Substitutions in a nanobody against the electron transfer flavoprotein small subunit

The target is the electron transfer flavoprotein small subunit: MKICVLVKEVPDAAVQKKIDPSTGRMDRSGEKNLNPYDTHAIEAAMQLKESGAMDVDEVVAVTMGPESAERALHKAVSLGADRSVHLSDDALAGSDVAATGYALSKVLEKESPDLVLLGQQSDDGECYTIGAVVADHLKFPSLTQVIKIDVDGGTKLRAERQAEYGYDTVEINLPAVISVGDAINEPRYPSLKAIMGAKKKPLEKVSAADSGIDASKVGGDNSAAQWTGSSEPPKKEAGRIIEDEDTAETVEAIVAWLDERKLI

The starting binder is a nanobody, numbered sequentially along its chain: QVQLQESGGGLVQAGGSLRLSCAASGSTFSIVVMGWYRQAPGKEREFVAGIHRGGLTWYADSVKGRFTISRDNDTVYLQMNSLKPEDTAVYYCAARDEGSSYRPGSYSYWGQGTQVTVSS

The predicted pose of the binder on its target:
Amino acid sequence: MKICVLVKEVPDAAVQKKIDPSTGRMDRSGEKNLNPYDTHAIEAAMQLKESGAMDVDEVVAVTMGPESAERALHKAVSLGADRSVHLSDDALAGSDVAATGYALSKVLEKESPDLVLLGQQSDDGECYTIGAVVADHLKFPSLTQVIKIDVDGGTKLRAERQAEYGYDTVEINLPAVISVGDAINEPRYPSLKAIMGAKKKPLEKVSAADSGIDASKVGGDNSAAQWTGSSEPPKKEAGRIIEDEDTAETVEAIVAWLDERKLI
Amino acid sequence: QVQLQESGGGLVQAGGSLRLSCAASGSTFSIVVMGWYRQAPGKEREFVAGIHRGGLTWYADSVKGRFTISRDNDTVYLQMNSLKPEDTAVYYCAARDEGSSYRPGSYSYWGQGTQVTVSS
């Protein structure tokens, strides 16, 4: 069986401990790390593999982002992922959640996973909806806010989901997409051996074309403003709210949709 | 070498409950998985329940809803409720540490076993 874990690079919250003496503010420039909530998804995959309860052959870390997003994959492999796939293409820049989920689904179709795991939310405080979009494209059943997984036969999982008055227990058939909350486990710390061994793990870089992605369905122009073509987006340019960065735009798109799902 | 010591076996009436425990000692490596197997007379040893050090649990279909596995560090427990005569067996504790292969169903260390007898 194959497990794919979707991971992303986010600004590193740990850098906030340093104050720039000249400004009196935290220096956040340039440093990014693996989204901490995705580390819980990696740990869940590793527990399934190490348990032997499922015959897991591979845990594959998958990300979409610019060249720098490779750092999130290096971290995922240091936590135990067997290999990684990096979807990187300038055509993907500015993709909204719908476009990002489509693009990731094309990569996942080629991998043919039995289980897709991801974190329920981002460390930058936004909502995750990418799991639902991916599940829709793959035509996989999905669960969200999962805080416990039990293996229930060869093609079923039994999950506990956080609910208003306790927990809901549900069953899901594989293949499936599952978003996990941070209560599901405690992520391991990578050993020095794991960190050094991570450099030897396979990393596959793929373009949009390599994945069979229709370029007209991705990128900033593919969002709600697609038919305005090369024209500048209205208003968002004023005030410089969002920069055109592949990883930042992916994170913001995912986080904006998660808000409607996360409300307790 | 890792040594596993089971306790808590015995005789119980059908519908009753029993709690097994197994303490591991002497490990140089962290114990990744602990579990329970059982062997009835004339039958092959079969899986009962397992638990990962990170909290993941899994059960044989024959015991789901009746048995609960739990773990506190290197001690594993099996709470057995609604016991049936077909649960009569020698119950073995098993463990796999970080120094062992991660192949499915591979356990490096086994206890001596504890007898559980369920009378009708």
């Amino acid at each position: 069986m194959k497990i794919c874990v979707l991971v992303k690079e986010v600004p590193d919250a740990a850098v906030q401990k340093k104050i720039d003496p000249s400004t009196g503010r935290m220096d956040r420039s340039g440093e990014k790390n693996l989204n901490p909530y995705d580390t819980h998804a990696i740990e869940a995959a590793m527990q399934l593999k190490e348990s032997g309860a499922m015959d897991v052959d591979e845990v594959v870390a998958v990300t979409m982002g610019p060249e720098s997003a490779e750092r999130a994959l290096h971290k995922a492999v240091s936590l135990g992922a067997d290999r990684s796939v990096h979807l990187s293409d300038d055509a993907l820049a500015g993709s909204d959640v719908a476009a990002t989920g489509y693009a990731l689904s094309k990569v996942l179709e080629k991998e043919s996973p039995d289980l897709v795991l991801l974190g329920q939310q981002s460390d930058d405080g936004e909502c995750y909806t990418i799991g639902a979009v991916v599940a829709d494209h793959l035509k996989f059943p999905s669960l969200t806010q999962v805080i416990k997984i039990d293996v229930d036969g060869g093609t079923k999982l039994r999950a506990e989901r956080q609910a208003e008055y306790g927990y809901d227990t549900v069953e899901i058939n594989l293949p499936a997409v599952i978003s996990v909350g941070d209560a599901i486990n405690e992520p391991r710390y990578p050993s020095l051996k794991a960190i050094m061994g991570a450099k030897k793990k396979p990393l596959e870089k793929v373009s949009a074309a390599d994945s069979g992605i229709d370029a007209s369905k991705v990128g900033g122009d593919n969002s709600a403003a697609q038919w305005t073509g090369s024209s500048e987006p209205p208003k968002k340019e004023a005030g410089r709210i969002i920069e055109d960065e592949d990883t930042a735009e992916t994170v913001e798109a995912i986080v904006a949709w998660l808000d409607e799902r996360k409300l307790i | 070498q890792v040594q596993l010591q089971e306790s808590g076996g015995g005789l119980v009436q059908a519908g009753g409950s029993l709690r097994l425990s197994c303490a591991a000692s002497g490990s140089t490596f962290s114990i990744v998985v602990m579990g329970w197997y059982r062997q009835a007379p004339g039958k092959e040893r079969e899986f009962v329940a397992g638990i990962h050090r990170g909290g993941l649990t899994w059960y044989a279909d024959s015991v789901k809803g009746r048995f609960t596995i739990s773990r506190d560090n290197d001690t594993v427990y099996l709470q057995m409720n609604s016991l049936k005569p077909e649960d009569t067996a020698v119950y073995y504790c098993a463990a796999r540490d970080e120094g062992s292969s991660y192949r499915p169903g591979s356990y490096s260390y086994w206890g001596q076993g504890t007898q559980v007898t369920v009378s009708s």

Nothing here is measured at the bench; all structures and binding effects are computed predictions.

Would Val33Asn/Arg96Lys disrupt binding to the target? In the starting design, our running best, Val33 in CDR1 grazes target Glu50 and Ser51, and Arg96 in CDR3 hydrogen-bonds to the Glu50 backbone.

Prediction: Yes, binding weakens. Asn33 bonds to that backbone, but Lys96 finds no stable contact. One hydrogen bond replaces another, so the contacts alone do not explain the loss.

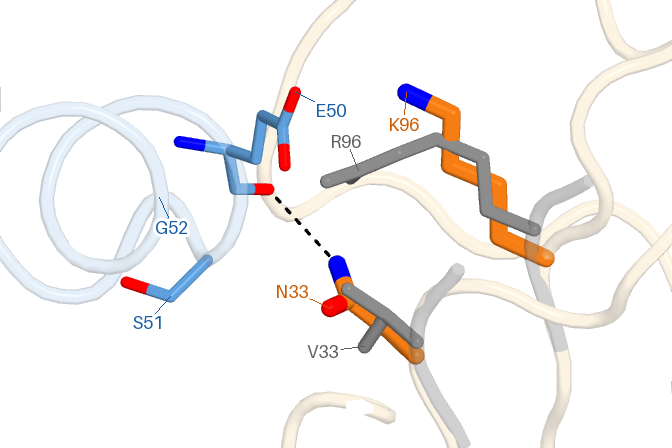
Val33Asn/Arg96Lys beside target Glu50, Ser51 and Gly52, with old side chains gray, new ones orange and target residues blue. Dashes in these pictures mark polar contacts in a single prediction; the description keeps to bonds found in a majority of the models.

Does binding get worse or better with Val33Asn/Pro104Ser? Binder Val33 again starts in light contact with target Glu50 and Ser51, while Pro104 in CDR3 brushes target Gly52 and Asp55.

Prediction: Worse, most likely. Asn33 bonds to the backbone of target Glu50 and Ser51 and rests against Ser51, and Ser104 touches target Gly52 and bonds to its backbone. These bonds may not repay the cost of stripping water from polar groups and losing proline's rigidity.

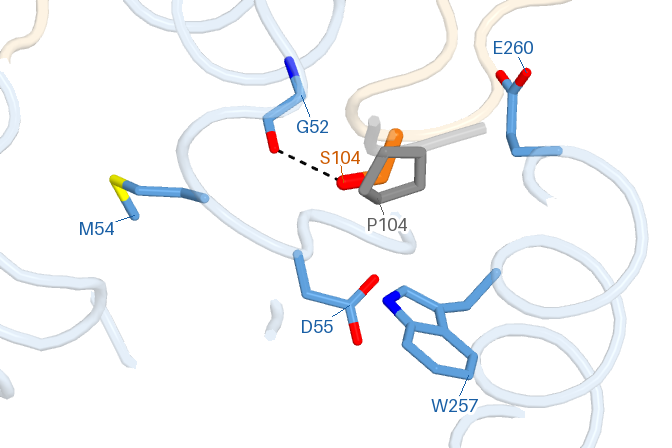
Pro104Ser near target Gly52, Met54 and Asp55, with the old binder laid onto the new pose.

Say we engineer Val33Asn/Tyr102Arg into the binder, changing the same valine along with a CDR3 tyrosine that skims target Lys49 and Glu50. Gain, loss, or no real change?

Prediction: No real change, and the starting design stays. Asn33 again bonds to the backbone of target Glu50 and Ser51, Arg102 makes no lasting contact, and binder Arg96 loses its bond to Glu50. The gains and losses may cancel.

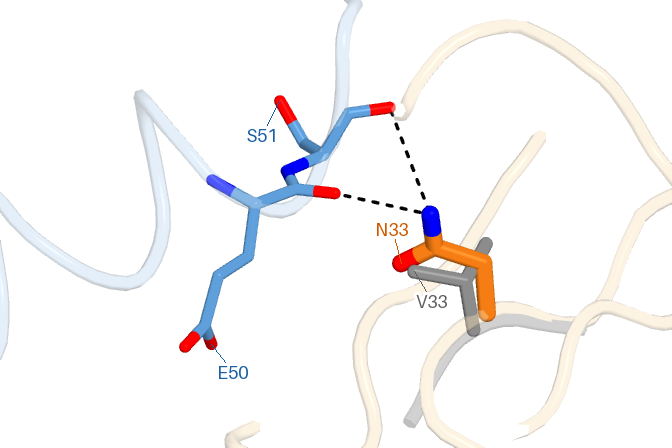
Val33Asn beside target Glu50 and Ser51.

Relative to the running best, is the Gly54Pro/Arg96His mutant a tighter or a looser binder? The backbone of Gly54 in CDR2 hydrogen-bonds to target Gln47, and Arg96 bonds to the backbone of target Glu50.

Prediction: Much looser, with no reliable model of the complex. Proline lacks an amide hydrogen and restricts the backbone, so it could spoil the CDR2 turn, while histidine lacks arginine's reach. Either substitution could be responsible.

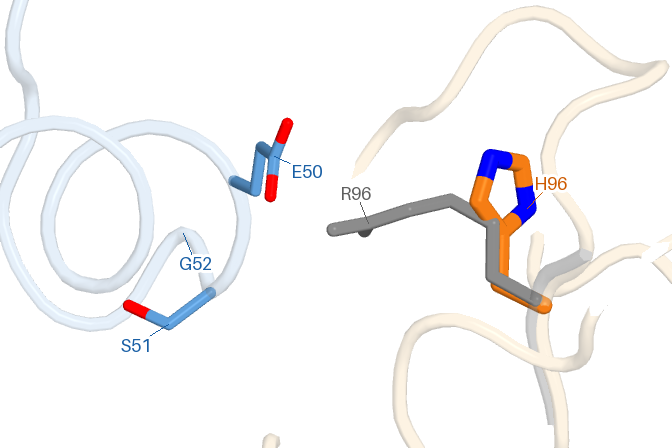
Arg96His laid onto the earlier pose, near target Glu50, Ser51 and Gly52.

Is binding preserved in Val32Asn/Thr57Trp? Binder Val32 lightly touches target Glu50, and Thr57 in CDR2 hydrogen-bonds to Asp150 on a target strand.

Prediction: No, it is reduced. Asn32 stays in marginal contact, and Trp57 lies against target Lys148 and Asp150 without the hydrogen bond. CDR3 gains contacts, including a salt bridge from Arg103 to target Asp55, yet these do not compensate. A bulky ring may be a poor match for that charged strand.

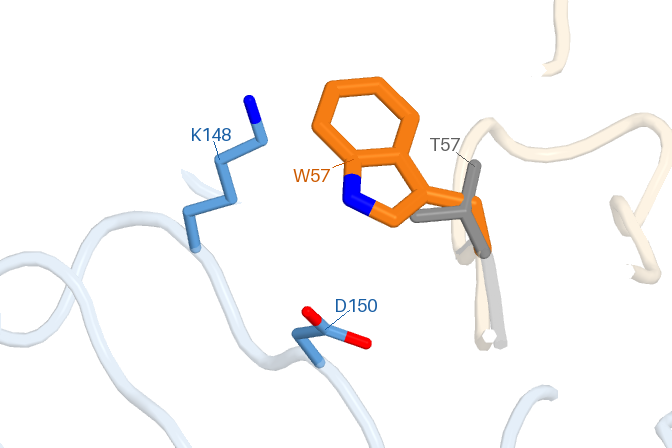
Thr57Trp beside target Lys148 and Asp150.

Is the effect of Trp58Tyr/Glu98Ser on affinity positive, negative, or null? Trp58 in CDR2 rests on target Ser51 and Ala53, where a helix gives way to a loop. Binder Glu98 has no consistent partner.

Prediction: Strongly negative, and the mutant cannot be placed with confidence. Position 58 is the likelier cause, since tyrosine may bring its hydroxyl to a spot suited to a nonpolar ring, although Glu98 could matter indirectly.

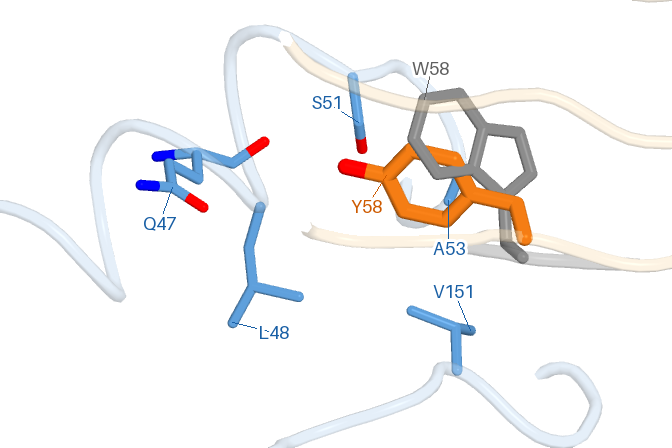
Trp58Tyr laid onto the earlier pose, near target Ser51, Ala53 and Val151.

Would Trp58Asn/Pro104Gln disrupt binding? It replaces the ring covering target Ser51 and Ala53 and the proline that brushes target Gly52 and Asp55.

Prediction: Yes, severely, and no convincing complex emerges. A small, polar asparagine probably cannot cover the surface that tryptophan does, and glutamine may also loosen CDR3.

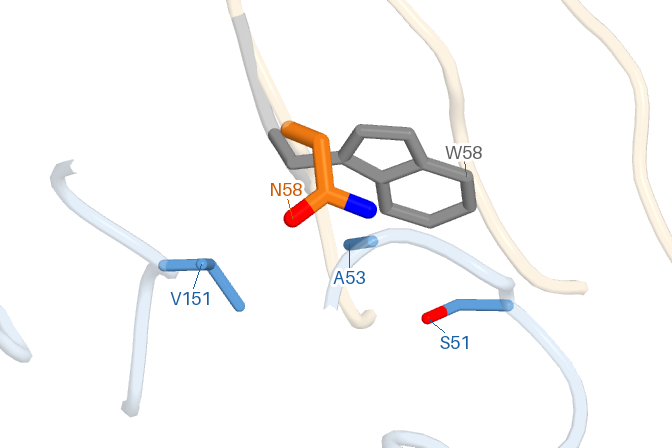
Trp58Asn overlaid on the earlier pose, with target Ser51, Ala53 and Val151.

Can you tell whether binding gets worse or better with Leu56Met/Arg96Lys? Leu56 in CDR2 sits against Gln47 and Leu48 of the target helix and bonds through its backbone to Gln47. Binder Arg96 holds the backbone of target Glu50.

Prediction: Better, most likely, and this mutant becomes the running best. Met56 keeps leucine's contacts, Lys96 only grazes target Glu50, Ser51 and Gly52, and binder Tyr102 settles against target Lys49. CDR3 may be seated more comfortably, but neither substitution can be credited alone.

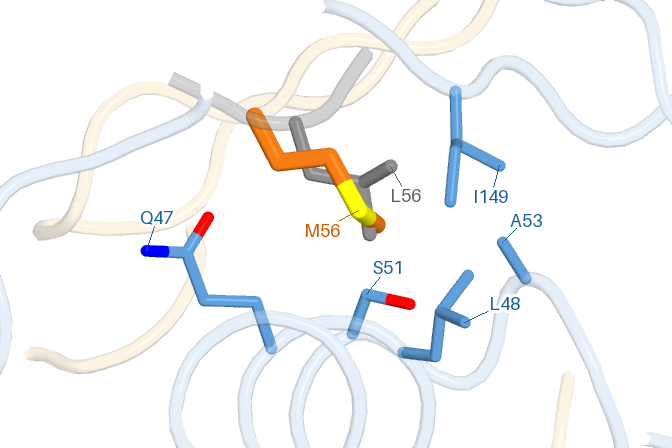
Leu56Met among target Gln47, Leu48, Ser51, Ala53 and Ile149.

Say we put Met56Leu/Trp58Phe into this new running best, where Met56 lies on target Gln47 and Leu48, and Trp58 on target Ser51 and Ala53. Gain, loss, or no real change?

Prediction: Gain. The restored Leu56 keeps the helix contacts, and Phe58 reaches target Val151 as well as Ser51 and Ala53. Binder His52 now touches target Ser51, Thr57 bonds to target Asp150, and Lys64 leans on target Asp152. The smaller ring plausibly lets CDR2 fit closer to both helix and strand. The running best is now the starting sequence with Trp58Phe/Arg96Lys.

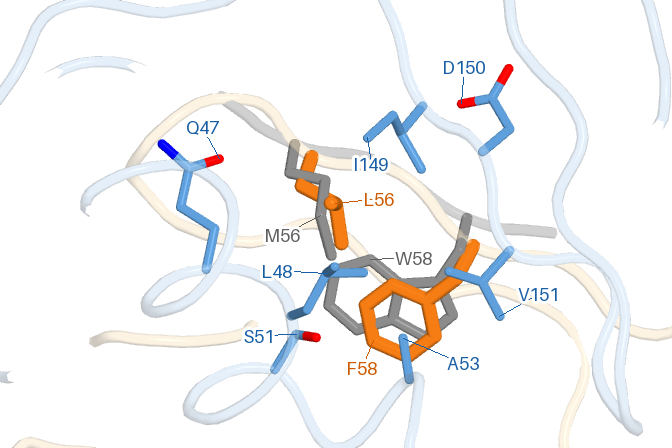
Met56Leu/Trp58Phe with target Gln47, Leu48, Ser51, Ala53 and Val151.

Is His52Lys/Thr57His tighter or looser than the running best? Binder His52 nestles among target Gln47, Glu50 and Ser51 and hydrogen-bonds to Glu50, while Thr57 bonds to target Asp150.

Prediction: Far looser, with no dependable binding arrangement. Lysine complements glutamate in charge, but a flexible chain probably cannot reproduce the ring's combination of packing and hydrogen bonding. The extra bulk of His57 may contribute too.

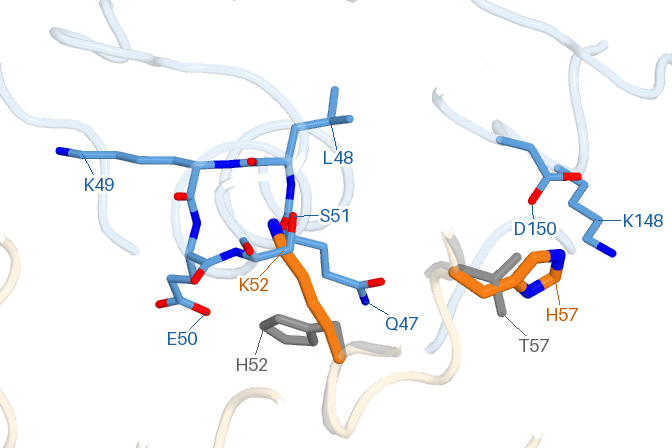
His52Lys/Thr57His laid onto the earlier pose, near target Gln47, Glu50, Ser51 and Asp150.

Is binding preserved in Phe58Leu/Arg103Tyr? Binder Phe58 covers target Ser51, Ala53 and Val151, and Arg103 in CDR3 forms salt bridges with target Asp55 and Asp57.

Prediction: No, it is greatly reduced, and the binder's position becomes uncertain. The mutant gives up both a flat ring and the positive charge facing an acidic loop, and either loss might be enough.

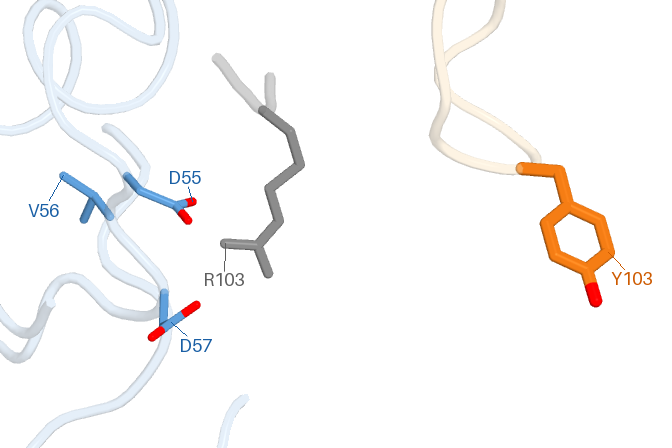
Arg103Tyr overlaid on the earlier pose, beside target Asp55, Val56 and Asp57.

Is the effect of Phe58Gln/Tyr102Leu positive, negative, or null? Here the ring on target Ser51, Ala53 and Val151 changes together with binder Tyr102, which lies along target Lys49 and Glu50.

Prediction: Strongly negative, leaving no trustworthy structure to inspect. Glutamine brings a polar amide to a partly nonpolar patch, and leucine may cover the target's long side chains less well than a ring does.

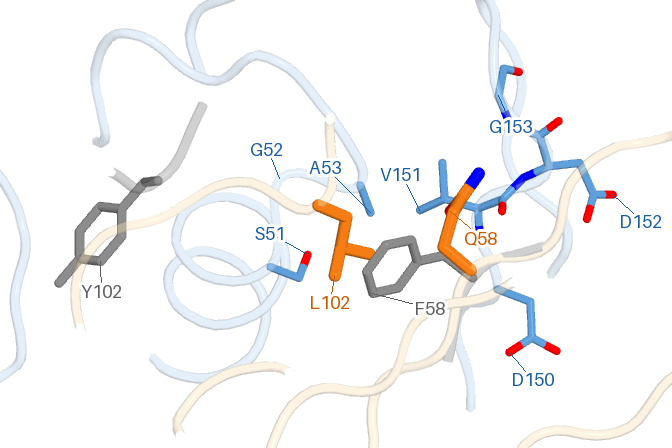
Phe58Gln/Tyr102Leu laid onto the earlier pose, with target Ser51, Gly52, Ala53 and Val151.

Would Gly55Ser/Tyr102His disrupt binding? Binder Gly55 only just meets target Gln47, and Tyr102 rests against target Lys49 and Glu50.

Prediction: No, binding looks undisturbed, and the running best is unchanged. Ser55 remains peripheral. His102 keeps tyrosine's packing and adds hydrogen bonds to the backbone of target Gly52 and Val56. Another ring seems acceptable here, though the added bonds bring no evident net benefit.

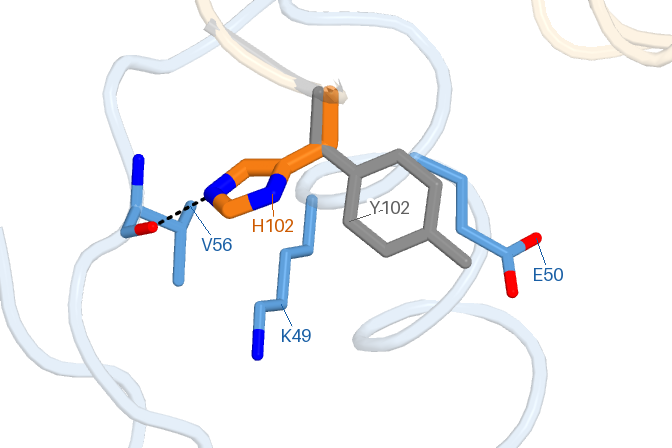
Tyr102His beside target Lys49, Glu50 and Val56.

Does binding get worse or better with Leu56Lys/Arg103Tyr? Binder Leu56 presses on target Gln47 and Leu48, and Arg103 pairs with target Asp55 and Asp57.

Prediction: Much worse, most likely, and the complex cannot be modelled reliably. Lysine would put a charge against the target's leucine, and tyrosine cannot form salt bridges. Both Arg103Tyr mutants fare badly, which suggests that the arginine matters, but each also alters a packing residue.

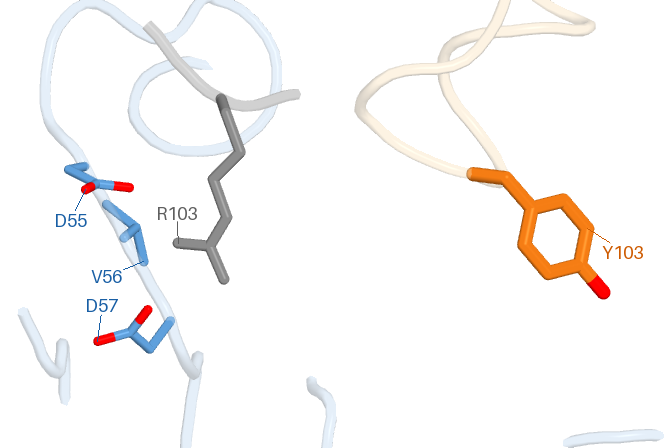
Arg103Tyr laid onto the earlier pose, facing target Asp55, Val56 and Asp57.

Say we engineer Leu56Ile/Phe58Leu, changing the leucine on target Gln47 and Leu48 and the phenylalanine on target Ser51, Ala53 and Val151. Gain, loss, or no real change?

Prediction: A large loss, with no well-defined placement on the target. Both side chains remain hydrophobic, so shape appears to matter as well. Isoleucine branches closer to the backbone, and leucine lacks the broad face of a ring.

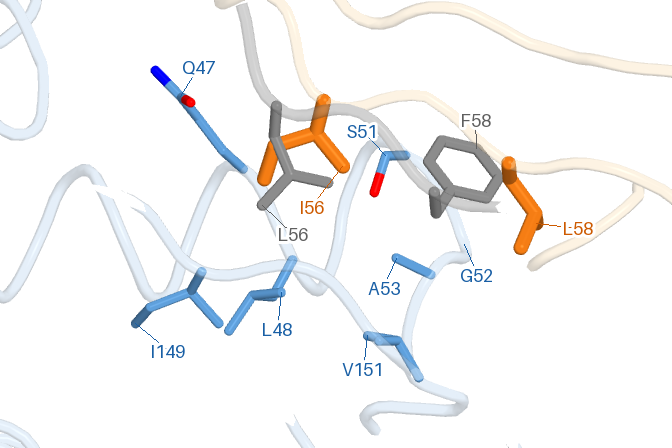
Leu56Ile/Phe58Leu with target Gln47, Leu48, Ser51, Ala53 and Val151.

Relative to the running best, is Val33Thr/Ser100Gly tighter or looser? Binder Val33 now sits against target Ser51, while Ser100 in CDR3 has no persistent contact.

Prediction: Tighter, and both substitutions join the running best. Thr33 keeps the packing and adds a hydrogen bond to the backbone of target Glu50. Binder Val32 and Lys96 close onto target Glu50 and Ser51, respectively, while Thr57 loses its bond to target Asp150 and Lys64 its packing on target Asp152. Unlike asparagine, threonine offers a hydrogen bond while keeping valine's branched shape. That may explain the gain, though Gly100 could also help CDR3 adjust.

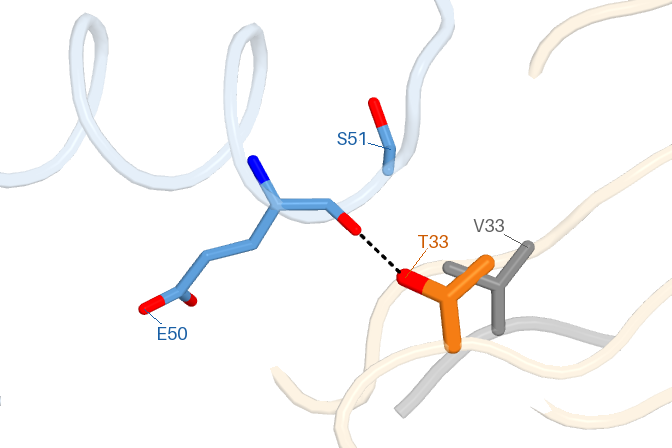
Val33Thr beside target Glu50 and Ser51.

Is the effect of Arg53Thr/Leu56Pro on affinity positive, negative, or null? Binder Arg53 lies near the similarly charged target Arg188. Binder Leu56 contacts target Gln47 and Leu48 and bonds to Gln47 through its backbone.

Prediction: Strongly negative, with no credible bound structure. Proline probably disturbs the backbone bond and the packing, outweighing any relief from charge repulsion.

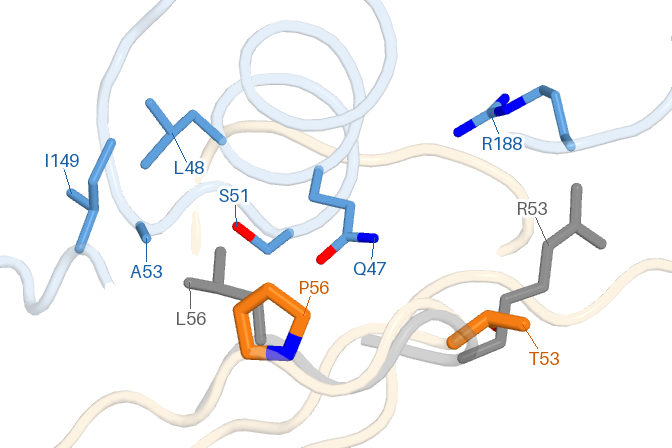
Arg53Thr/Leu56Pro overlaid on the earlier pose, near target Gln47, Leu48 and Arg188.

The best design overall carries Val33Thr/Trp58Phe/Arg96Lys/Ser100Gly, has a confidently modelled interface, and is predicted to bind far better than the start: QVQLQESGGGLVQAGGSLRLSCAASGSTFSIVTMGWYRQAPGKEREFVAGIHRGGLTFYADSVKGRFTISRDNDTVYLQMNSLKPEDTAVYYCAAKDEGGSYRPGSYSYWGQGTQVTVSS

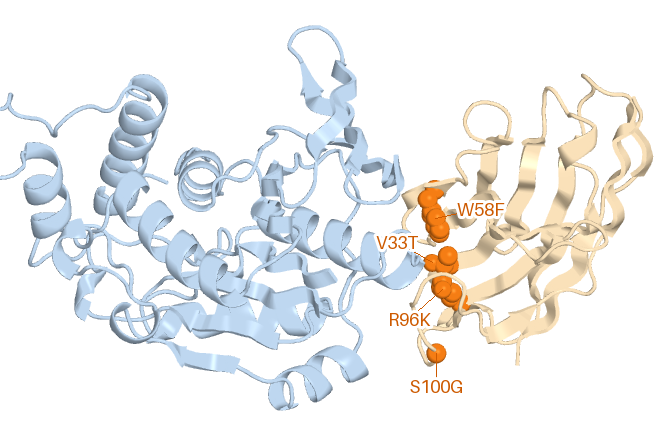
The whole final complex, with the target pale blue, the binder pale orange and side chains that differ from the start as orange spheres.

What, then, does this target want from a binder? The predictions favor a close fit around its helix from Gln47 to Ser51 and the loop that follows. CDR2 supplies the core: His52 packs on the helix and bonds to target Glu50, the backbones of Gly54 and Leu56 bond to target Gln47, and leucine or methionine at 56 covers target Leu48. Binder position 58 appears to need a nonpolar aromatic ring, with phenylalanine in the best design and tryptophan tolerated.

Around that core, the predictions favor a small branched residue at binder position 33, ideally a threonine that can bond to the helix backbone, with Val32 and Lys96 packing alongside. They also favor a ring at 102 against target Lys49 and Glu50, and positive charges facing acidic residues: Arg103 opposite target Asp55 and Asp57, and framework Lys64 opposite target Asp152.

Because the substitutions come in pairs, the cautions are inferences. The predictions disfavor proline at binder positions 54 and 56, lysine at 52 and 56, bulky rings at 57, polar or aliphatic replacements at 58, and loss of the charge at 103. Extra hydrogen bonds alone do not reliably help, and they look most useful when the side chain keeps a shape that already fits.